Biochemist: The target is a HicB family antitoxin from a Desulfovibrionaceae type II toxin-antitoxin system, possibly just one domain: MKFPVVICKSENTDYGAWLPDFPGCYPLSATLDGLLTEVQSAVEEWMEGQEPDKFPVPSSLDDVLKNEDAKGQTILLVDIDTSFLDTTTQRINITMPRYALNLIDKAAKKHGLTRSGFLVEAAKAYA

The starting antibody Fv, numbered sequentially along each chain, is: VH: QVQLVESGGGLVKPGGSLRLSCAASGFTFSSHAMTWIRQAPGQGLEWVSYISRDSGLKYYADSVKGRFTISRDNAKNSLFLQMNSLRVEDTAVYYCARVRYTRGPDVWGQGTTVTVSS VL: DIQMTQSPSSLSASVGDRVTITCRASQSVFYNLNWYQQKPGKAPKLLIYAASYLYSGVPSRFSGSGSGTDFTLTISSLQPEDFATYYCQQLDFNGRLTFGQGTRLEIK

Structure prediction before any mutation:
């Protein structure tokens, strides 16, 4: 899915960007190629704690060109990988020390969650 | 469980040097930018320096530029601040913090105290 | 550099009061504005990010609003644990973090 990204670069600065469709999202990099990688990371971070159906619809290039804050800046259409929004359940096999499994199961029971449900919630909280 | 612990503060004379450390645990240190923020006694928060996750970007406040050097060792989950040519106005509690693109400094350490006096 | 100015510098309020603190940027920061709470002898804690999003574990009585240059932190019903100093903060396109001077909230 392609989104407009406004590139902020002057002679004495590194590469910055802001994304009109993602308020408060300001990735940075020393290089343009690195900035595109940081844009993906920043969008994923922006979505943390939000339901997948809140993912923005891309603004048109025409709408971004009307934005006074984008005037005189380079605008790129960047492909954002939306696969991180996929909530499809997968069956997996994992191994871990027995004591760790006991801790997980005890914590899951305490919170009224399944083992799998607790692991998902714990991963969100750790990130 | 996310934790940042600063160390290396102390008393130093003007013109001296000090190296601060920040040990990170409970998160993937190499995936996040880091920053140093300081607070002089009875004063507000002042940003000091920023480093990107791969050390490709380093930024400094004008008040410390040329005297302080930020660095990190991702293999050891450690952030550093080398402070040279210290001045009395560098006296503060120094915090390290994890930086996220949309959340800014979201996890802070407890701080370490640097006192610069004759 | 972008300068952040908070108002008021200090205020006194009673438990149960509605409290509003403002932050003005010297130039537009869009939505890139955070609010922090700091108690004496403790590190600051993030309350609000991106002008209006509540950080994990923060009580819903805290809310943020605004964009561009004018921002507001609101505490809808002040609790005893809310007496602290509050800071606004932004990150500019050059990676600089700028804090407001702080607002001290004291018990009346």
């Amino acid at each position: 899915m392609k989104f407009p990204v406004v590139i902020c670069k002057s002679e004495n600065t590194d590469y910055g960007a802001w994304l009109p469709d993602f308020p408060g999202c300001y990735p940075l990099s020393a290089t343009l190629d690195g900035l595109l990688t940081e844009v993906q990371s920043a969008v994923e971070e922006w979505m943390e704690g939000q339901e997948p159906d809140k993912f923005p619809v891309p603004s048109s290039l025409d709408d971004v060109l009307k934005n006074e804050d984008a005037k005189g800046q380079t605008i790129l259409l960047v492909d954002i990988d939306t696969s991180f929004l996929d909530t499809t359940t997968q069956r997996i096999n994992i191994t871990m020390p027995r004591y760790a499994l006991n801790l997980i199961d005890k914590a899951a029971k305490k919170h009224g969650l399944t083992r799998s449900g607790f692991l998902v919630e714990a991963a969100k909280a750790y990130a | 469980q996310v934790q940042l612990v600063e160390s290396g503060g102390g008393l130093v004379k003007p013109g001296g040097s000090l190296r601060l450390s920040c040990a990170a645990s409970g998160f993937t240190f190499s995936s996040h930018a880091m920053t140093w923020i300081r607070q002089a006694p009875g004063q507000g928060l002042e940003w000091v320096s920023y480093i990107s996750r791969d050390s490709g970007l380093k930024y400094y406040a004008d008040s410390v530029k040329g005297r302080f050097t930020i660095s990190r060792d991702n293999a050891k989950n450690s952030l550093f601040l080398q402070m040279n040519s210290l001045r009395v106005e560098d006296t503060a509690v120094y915090y390290c913090a994890r930086v996220r693109y949309t959340r800014g400094p979201d996890v802070w350490g407890q701080g370490t105290t640097v006192t610069v006096s004759s | 550099d972008i300068q952040m100015t908070q108002s008021p510098s200090s205020l006194s309020a009673s438990v149960g009061d509605r409290v509003t603190i403002t932050c003005r940027a010297s130039q537009s920061v869009f939505y890139n504005l955070n609010w922090y709470q700091q108690k004496p002898g403790k590190a600051p804690k993030l309350l609000i990010y991106a002008a209006s999003y509540l950080y994990s574990g923060v009580p819903s009585r805290f809310s943020g609003s605004g964009s561009g240059t004018d921002f507001t932190l609101t505490i809808s019903s002040l609790q005893p644990e809310d007496f602290a100093t509050y800071y606004c903060q932004q990150l500019d396109f050059n990676g600089r973090l700028t804090f407001g001077q702080g607002t001290r909230l004291e018990i009346k």

Structural biologist: All structures and binding effects here are model predictions, and experiments might show something different.

Biochemist: What happens with heavy-chain Leu57 to Phe and Arg98 to Gln?

Structural biologist: Leu57, in CDR-H2, lies against target Asp14, Leu28, Ser29 and Ala30, while Arg98 has no stable target contact. This mutant is predicted to bind far more weakly. It cannot be placed reliably on the target, so contacts offer no explanation.

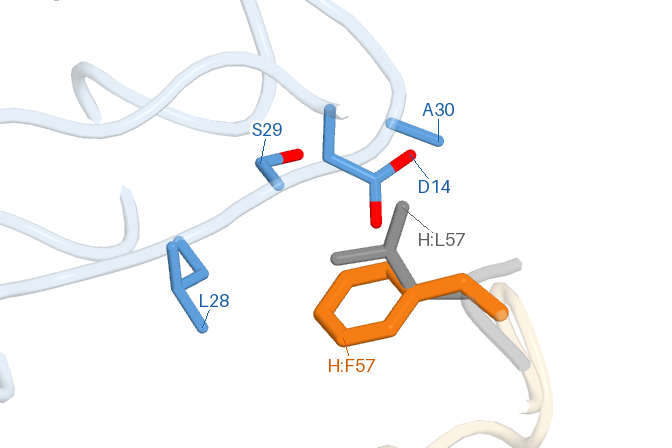
Heavy-chain Leu57 to Phe beside target Asp14, Leu28, Ser29 and Ala30, with the old side chain gray, the new one orange and the target blue. Only one of the repeated predictions is pictured each time, with dashes for its possible hydrogen bonds; the discussion ignores those that don't recur across predictions.

Biochemist: And heavy-chain Leu57 to Asn with light-chain Phe93 to Leu?

Structural biologist: Leu57 covers that same loop patch, and Phe93, in CDR-L3, rests on target Cys8, Trp18 and Tyr26. Predicted affinity decreases. Asn57 retains just Ala30, adding a hydrogen bond to its backbone, and Leu93 reaches only Cys8. Lost packing at either site could be responsible.

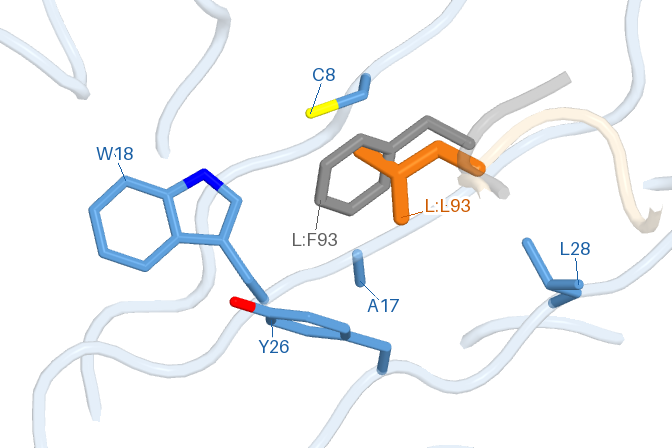
Light-chain Phe93 to Leu near target Cys8, Trp18 and Tyr26.

Biochemist: What about light-chain Tyr31 to Asp, Asn32 to Gly and Leu91 to Arg?

Structural biologist: Tyr31 contacts target Pro23, Asn32 leans on target Tyr26, and Leu91 grazes Tyr26. The trio is predicted to strengthen binding and becomes the parent sequence. Asp31 keeps Pro23, both Asp31 and Gly32 hydrogen-bond to Tyr26 through their backbones, and Arg91 makes only glancing contact. Smaller side chains may let CDR-L1 settle closer, though no swap can be credited individually.

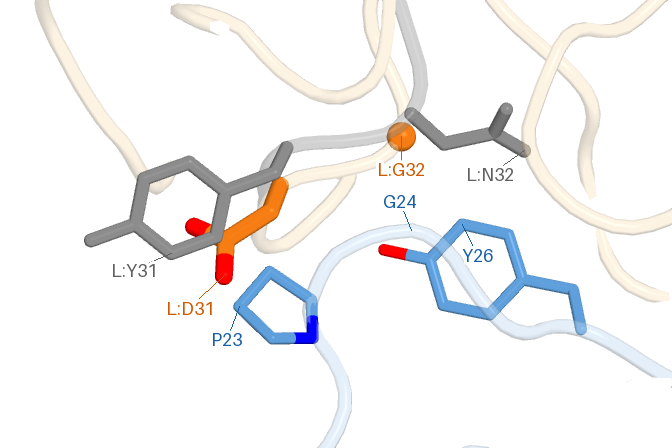
Light-chain Tyr31 to Asp and Asn32 to Gly beside target Pro23, Gly24 and Tyr26.

Biochemist: How does heavy-chain Arg53 to Lys fare with light-chain Phe93 to Met?

Structural biologist: Arg53 forms a salt bridge with target Glu38, and Phe93 sits on target Cys8, Trp18 and Tyr26. Predicted affinity is about the same, so the parent sequence stays. Lys keeps the bridge and Met keeps those partners, suggesting that a flexible thioether can stand in for the ring.

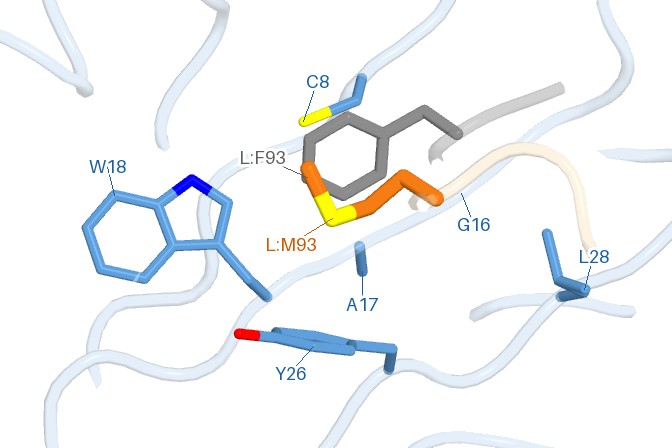
Light-chain Phe93 to Met near target Cys8, Trp18 and Tyr26.

Biochemist: Suppose we change light-chain Phe30 to Tyr and Gly32 to Pro?

Structural biologist: Phe30 touches target Trp18, Tyr26 and Asp69, and Gly32 has its backbone bond to Tyr26. The pair is predicted to be harmful. Tyr30 keeps only Trp18, and Pro32 has no lasting contact. Proline lacks an amide hydrogen and restricts the backbone, which could disrupt this loop, but Tyr30 may contribute too.

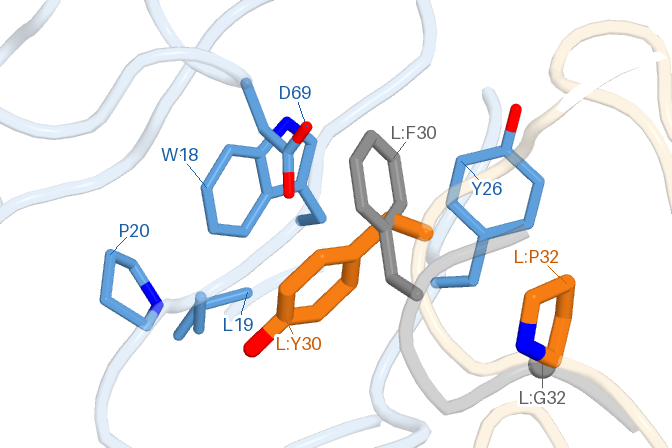
Light-chain Phe30 to Tyr and Gly32 to Pro near target Trp18, Tyr26 and Asp69.

Biochemist: In CDR-H3, what about heavy-chain Thr102 to Asn and Arg103 to Lys?

Structural biologist: Thr102 nestles against target Gly24, Cys25 and Trp46 and hydrogen-bonds to Glu45. Arg103 bonds to the backbone of target Glu45 and Glu48. These swaps are predicted to be harmless, without a gain worth keeping. Asn102 holds Cys25 and Trp46, while Lys103 disengages. New hydrogen bonds elsewhere, including heavy-chain Tyr101 to target Tyr26, may compensate.

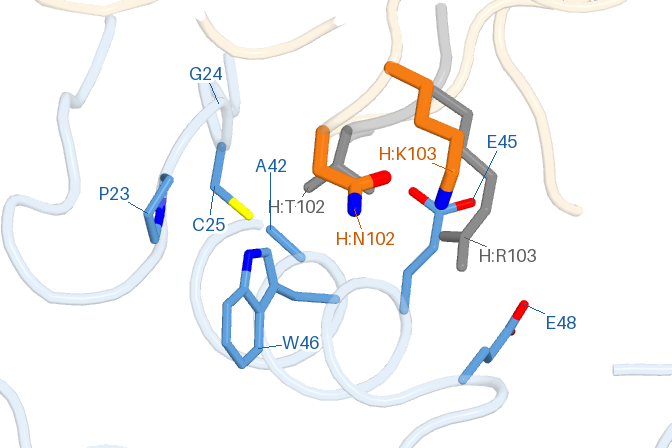
Heavy-chain Thr102 to Asn and Arg103 to Lys near target Cys25, Glu45, Trp46 and Glu48.

Biochemist: And light-chain Val29 to Leu with Phe30 to Trp?

Structural biologist: Val29 bonds to target Tyr26 through its backbone, and Phe30 meets target Trp18, Tyr26 and Asp69. Predicted binding hardly changes, and neither swap is kept. Leu29 preserves the bond, plausibly because it needs no particular side chain. Trp30 holds Trp18 and Asp69 but loses Tyr26.

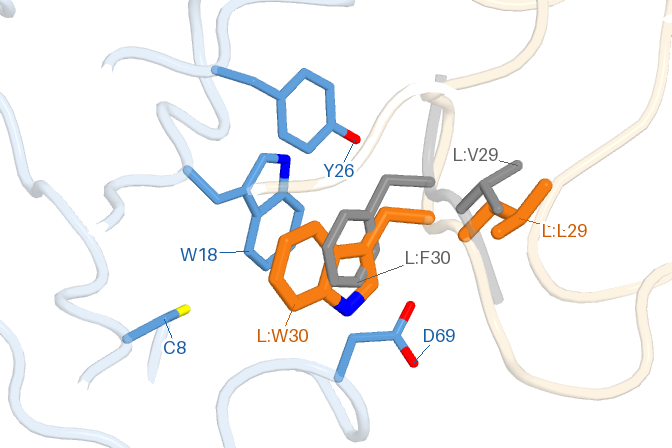
Light-chain Phe30 to Trp and Val29 to Leu near target Trp18, Tyr26 and Asp69.

Biochemist: What follows from heavy-chain Tyr101 to His and Arg103 to Ile, plus light-chain Tyr53 to Glu?

Structural biologist: Tyr101 spans target Pro27, Glu38, Ser41, Ala42 and Glu45, hydrogen-bonding to both glutamates. Arg103 holds the target backbone, and Tyr53 covers target Pro23 and Trp46. Predicted affinity decreases sharply. His101 retains the hydrogen bonds with less packing, Ile103 only brushes target Gly24, and Glu53 loses its partners. A carboxylate probably suits that nonpolar patch poorly, though any of the swaps could matter.

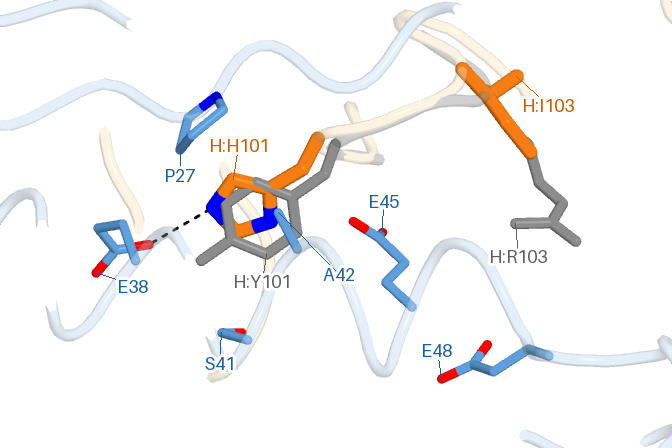
Heavy-chain Tyr101 to His and Arg103 to Ile near target Pro27, Glu38, Ala42, Glu45 and Glu48.

Biochemist: How about heavy-chain Leu57 to Tyr and light-chain Phe93 to Tyr?

Structural biologist: Leu57 sits on target Asp14, Leu28, Ser29 and Ala30, and Phe93 on target Cys8, Trp18 and Tyr26. The mutant is predicted to bind much more weakly. Tyr57 loses Ser29 and Ala30, and Tyr93 keeps only Cys8. A bulky ring may fit badly at 57, or a hydroxyl may be unwelcome at 93.

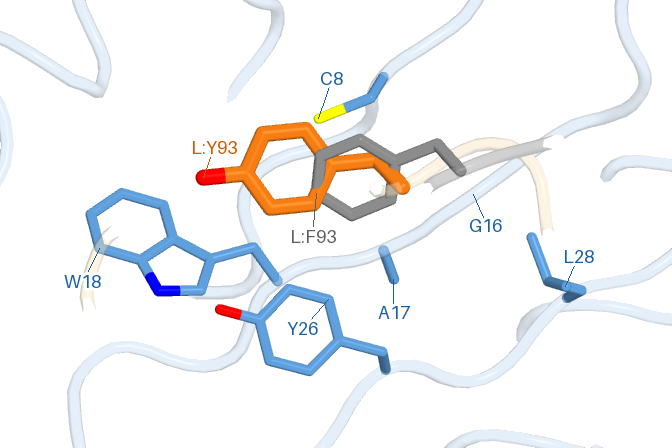
Light-chain Phe93 to Tyr near target Cys8, Trp18 and Tyr26.

Biochemist: What do heavy-chain Arg100 to Asn and light-chain Gly95 to Val do?

Structural biologist: Arg100 forms salt bridges with target Glu45 and Glu48, while Gly95 skims target Leu28. Together the swaps are predicted to weaken binding. Val95 now presses on Leu28, but Asn100 manages only a hydrogen bond to Glu45, and heavy-chain Thr102 loses contacts. Removing a positive charge from this acidic patch is a likely cost.

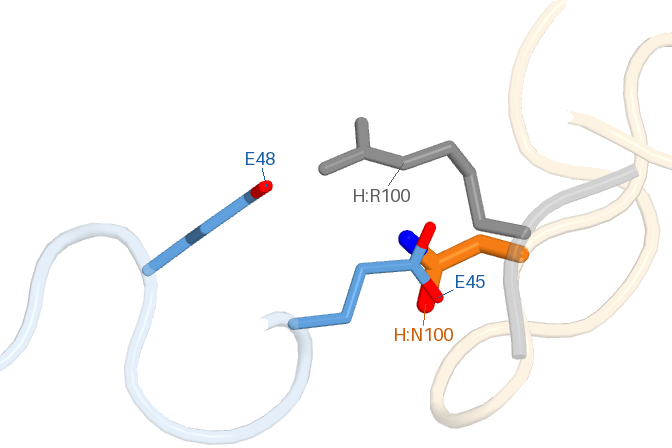
Heavy-chain Arg100 to Asn beside target Glu45 and Glu48.

Biochemist: And heavy-chain Tyr59 to Lys with light-chain Ala50 to Thr?

Structural biologist: Tyr59 hydrogen-bonds to target Asp14, and Ala50 lightly touches target Pro23 and Gly24. Predicted affinity holds level, leaving the parent sequence in place. Lys59 makes a salt bridge with Asp14 and Thr50 packs more fully, but heavy-chain Leu57 and Tyr101 shed contacts, perhaps cancelling the gains.

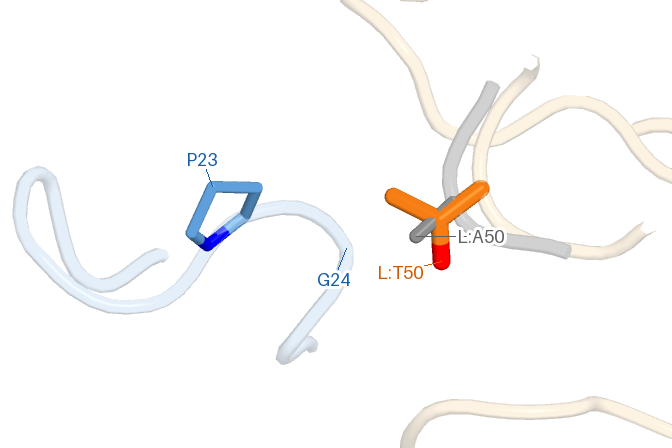
Light-chain Ala50 to Thr beside target Pro23 and Gly24.

Biochemist: What about light-chain Ser28 to Lys and Phe30 to Leu?

Structural biologist: Ser28 only grazes target Asp69, and Phe30 contacts target Trp18, Tyr26 and Asp69. This mutant is predicted to bind more tightly and becomes the parent sequence. Lys28 forms a salt bridge with Asp69, Leu30 keeps the ring's partners, and light-chain Arg91 gains a bond to the target Gly24 backbone. The new charge pair is a plausible cause, though it isn't tested alone.

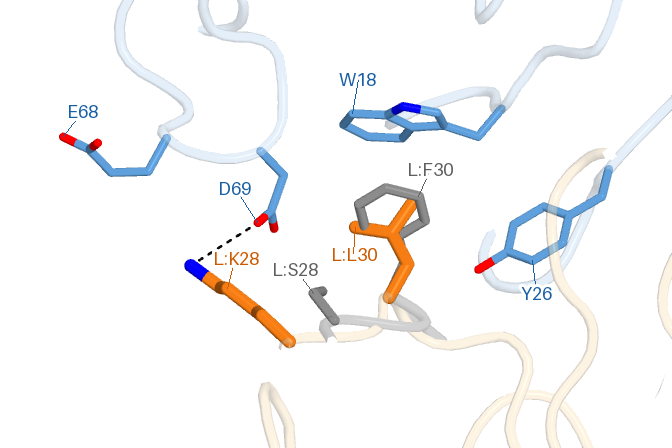
Light-chain Phe30 to Leu and Ser28 to Lys near target Trp18, Tyr26 and Asp69.

Biochemist: On that background, what happens with heavy-chain Arg53 to Lys and light-chain Phe93 to Met?

Structural biologist: As before, Arg53 pairs with target Glu38, and Phe93 lies on target Cys8, Trp18 and Tyr26. This time predicted affinity increases, and both swaps join the parent sequence. Lys53 keeps the bridge, Met93 additionally reaches target Ala17, and CDR-H3 contacts shift. The pair was neutral earlier, so its benefit seems to depend on context, perhaps because light-chain Leu30 shares the Trp18 surface.

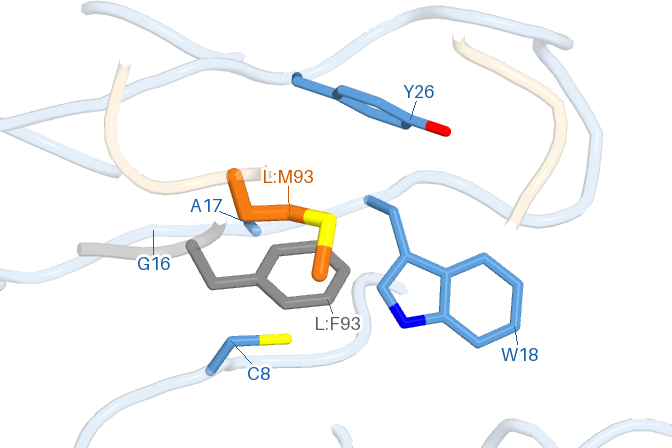
Light-chain Phe93 to Met near target Cys8, Ala17, Trp18 and Tyr26.

Biochemist: And heavy-chain Ser31 to Leu with Arg103 to Lys?

Structural biologist: Ser31 brushes target Ala125, and Arg103 bonds to the backbone of target Glu45 and Glu48. The swaps are predicted to be neutral and aren't carried forward. Leu31 finds no consistent partner and Lys103 just skims Glu45, again suggesting that the arginine's bonds are dispensable.

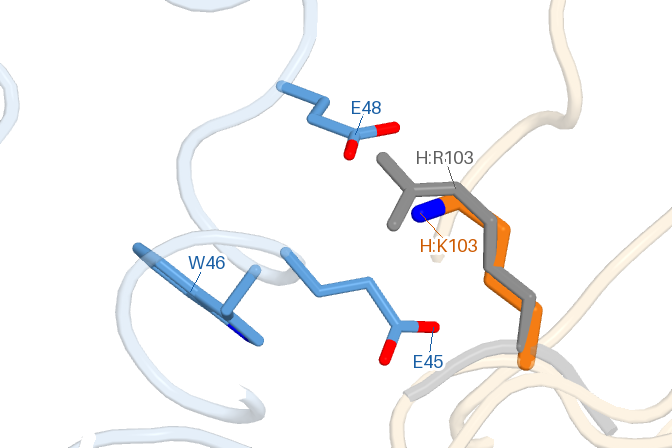
Heavy-chain Arg103 to Lys near target Glu45, Trp46 and Glu48.

Biochemist: What about heavy-chain Lys53 to His, Leu57 to Arg and Thr102 to Tyr?

Structural biologist: Lys53 pairs with target Glu38, Leu57 covers its loop patch, and Thr102 fits against target Cys25, Glu45 and Trp46. The combination is predicted to weaken binding greatly. His53, probably mostly uncharged, loses the salt bridge. Arg57 gains one with target Asp14 but gives up Leu28 and Ser29. Tyr102 merely grazes target Gly24, perhaps being too large where Thr and Asn fit. Their separate effects are unknown.

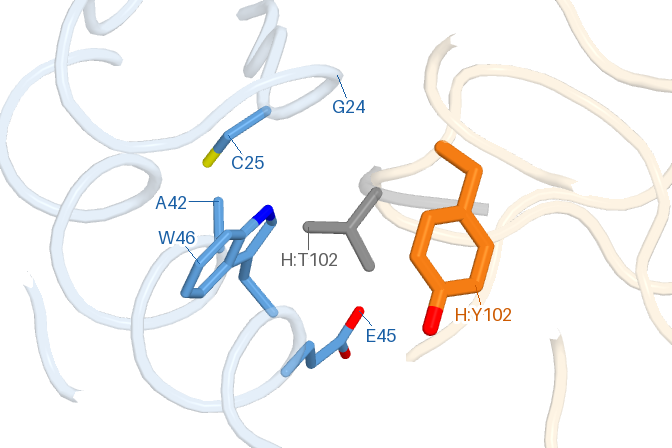
Heavy-chain Thr102 to Tyr near target Gly24, Cys25, Glu45 and Trp46.

Biochemist: Which design comes out best overall?

Structural biologist: The one with heavy-chain Lys53 and light-chain Lys28, Leu30, Asp31, Gly32, Arg91 and Met93. Its interface is modelled confidently, and it is predicted to bind far more tightly than the start: VH: QVQLVESGGGLVKPGGSLRLSCAASGFTFSSHAMTWIRQAPGQGLEWVSYISKDSGLKYYADSVKGRFTISRDNAKNSLFLQMNSLRVEDTAVYYCARVRYTRGPDVWGQGTTVTVSS VL: DIQMTQSPSSLSASVGDRVTITCRASQKVLDGLNWYQQKPGKAPKLLIYAASYLYSGVPSRFSGSGSGTDFTLTISSLQPEDFATYYCQQRDMNGRLTFGQGTRLEIK

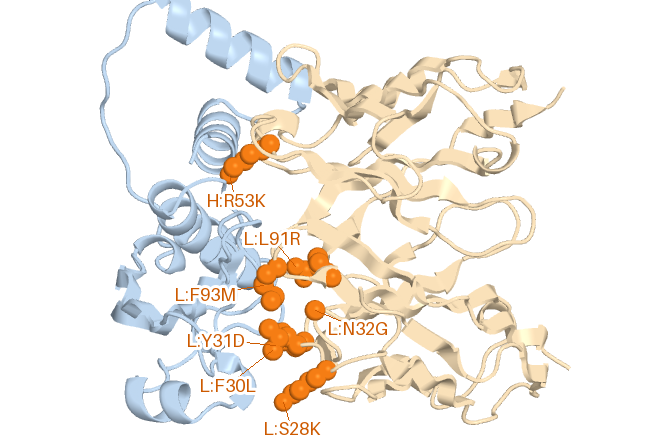
The whole final complex, with the target pale blue, the binder pale orange and side chains that differ from the start as orange spheres.

Biochemist: So what does this target want from a binder?

Structural biologist: The predictions favor positive charges facing its acidic residues: heavy-chain Arg100 at Glu45 and Glu48, heavy-chain Lys53 or Arg53 at Glu38, and light-chain Lys28 at Asp69. Around target Tyr26, they favor backbone hydrogen bonds from light-chain Asp31 and Gly32, with heavy-chain Tyr101 alongside and a compact polar residue at heavy-chain 102.

The preferred packing comes from light-chain Leu30 and Met93 on target Trp18, light-chain Tyr53 on target Pro23 and Trp46, and heavy-chain Leu57 on target Leu28 and its neighbors. Every mutant replacing Leu57 has lower predicted affinity, though always with other swaps present.

With that same caveat, the predictions argue against Pro at light-chain 32, Glu at light-chain 53, Leu or Tyr at light-chain 93, a bulky ring at heavy-chain 102, and losing the positive charge at heavy-chain 53 or 100.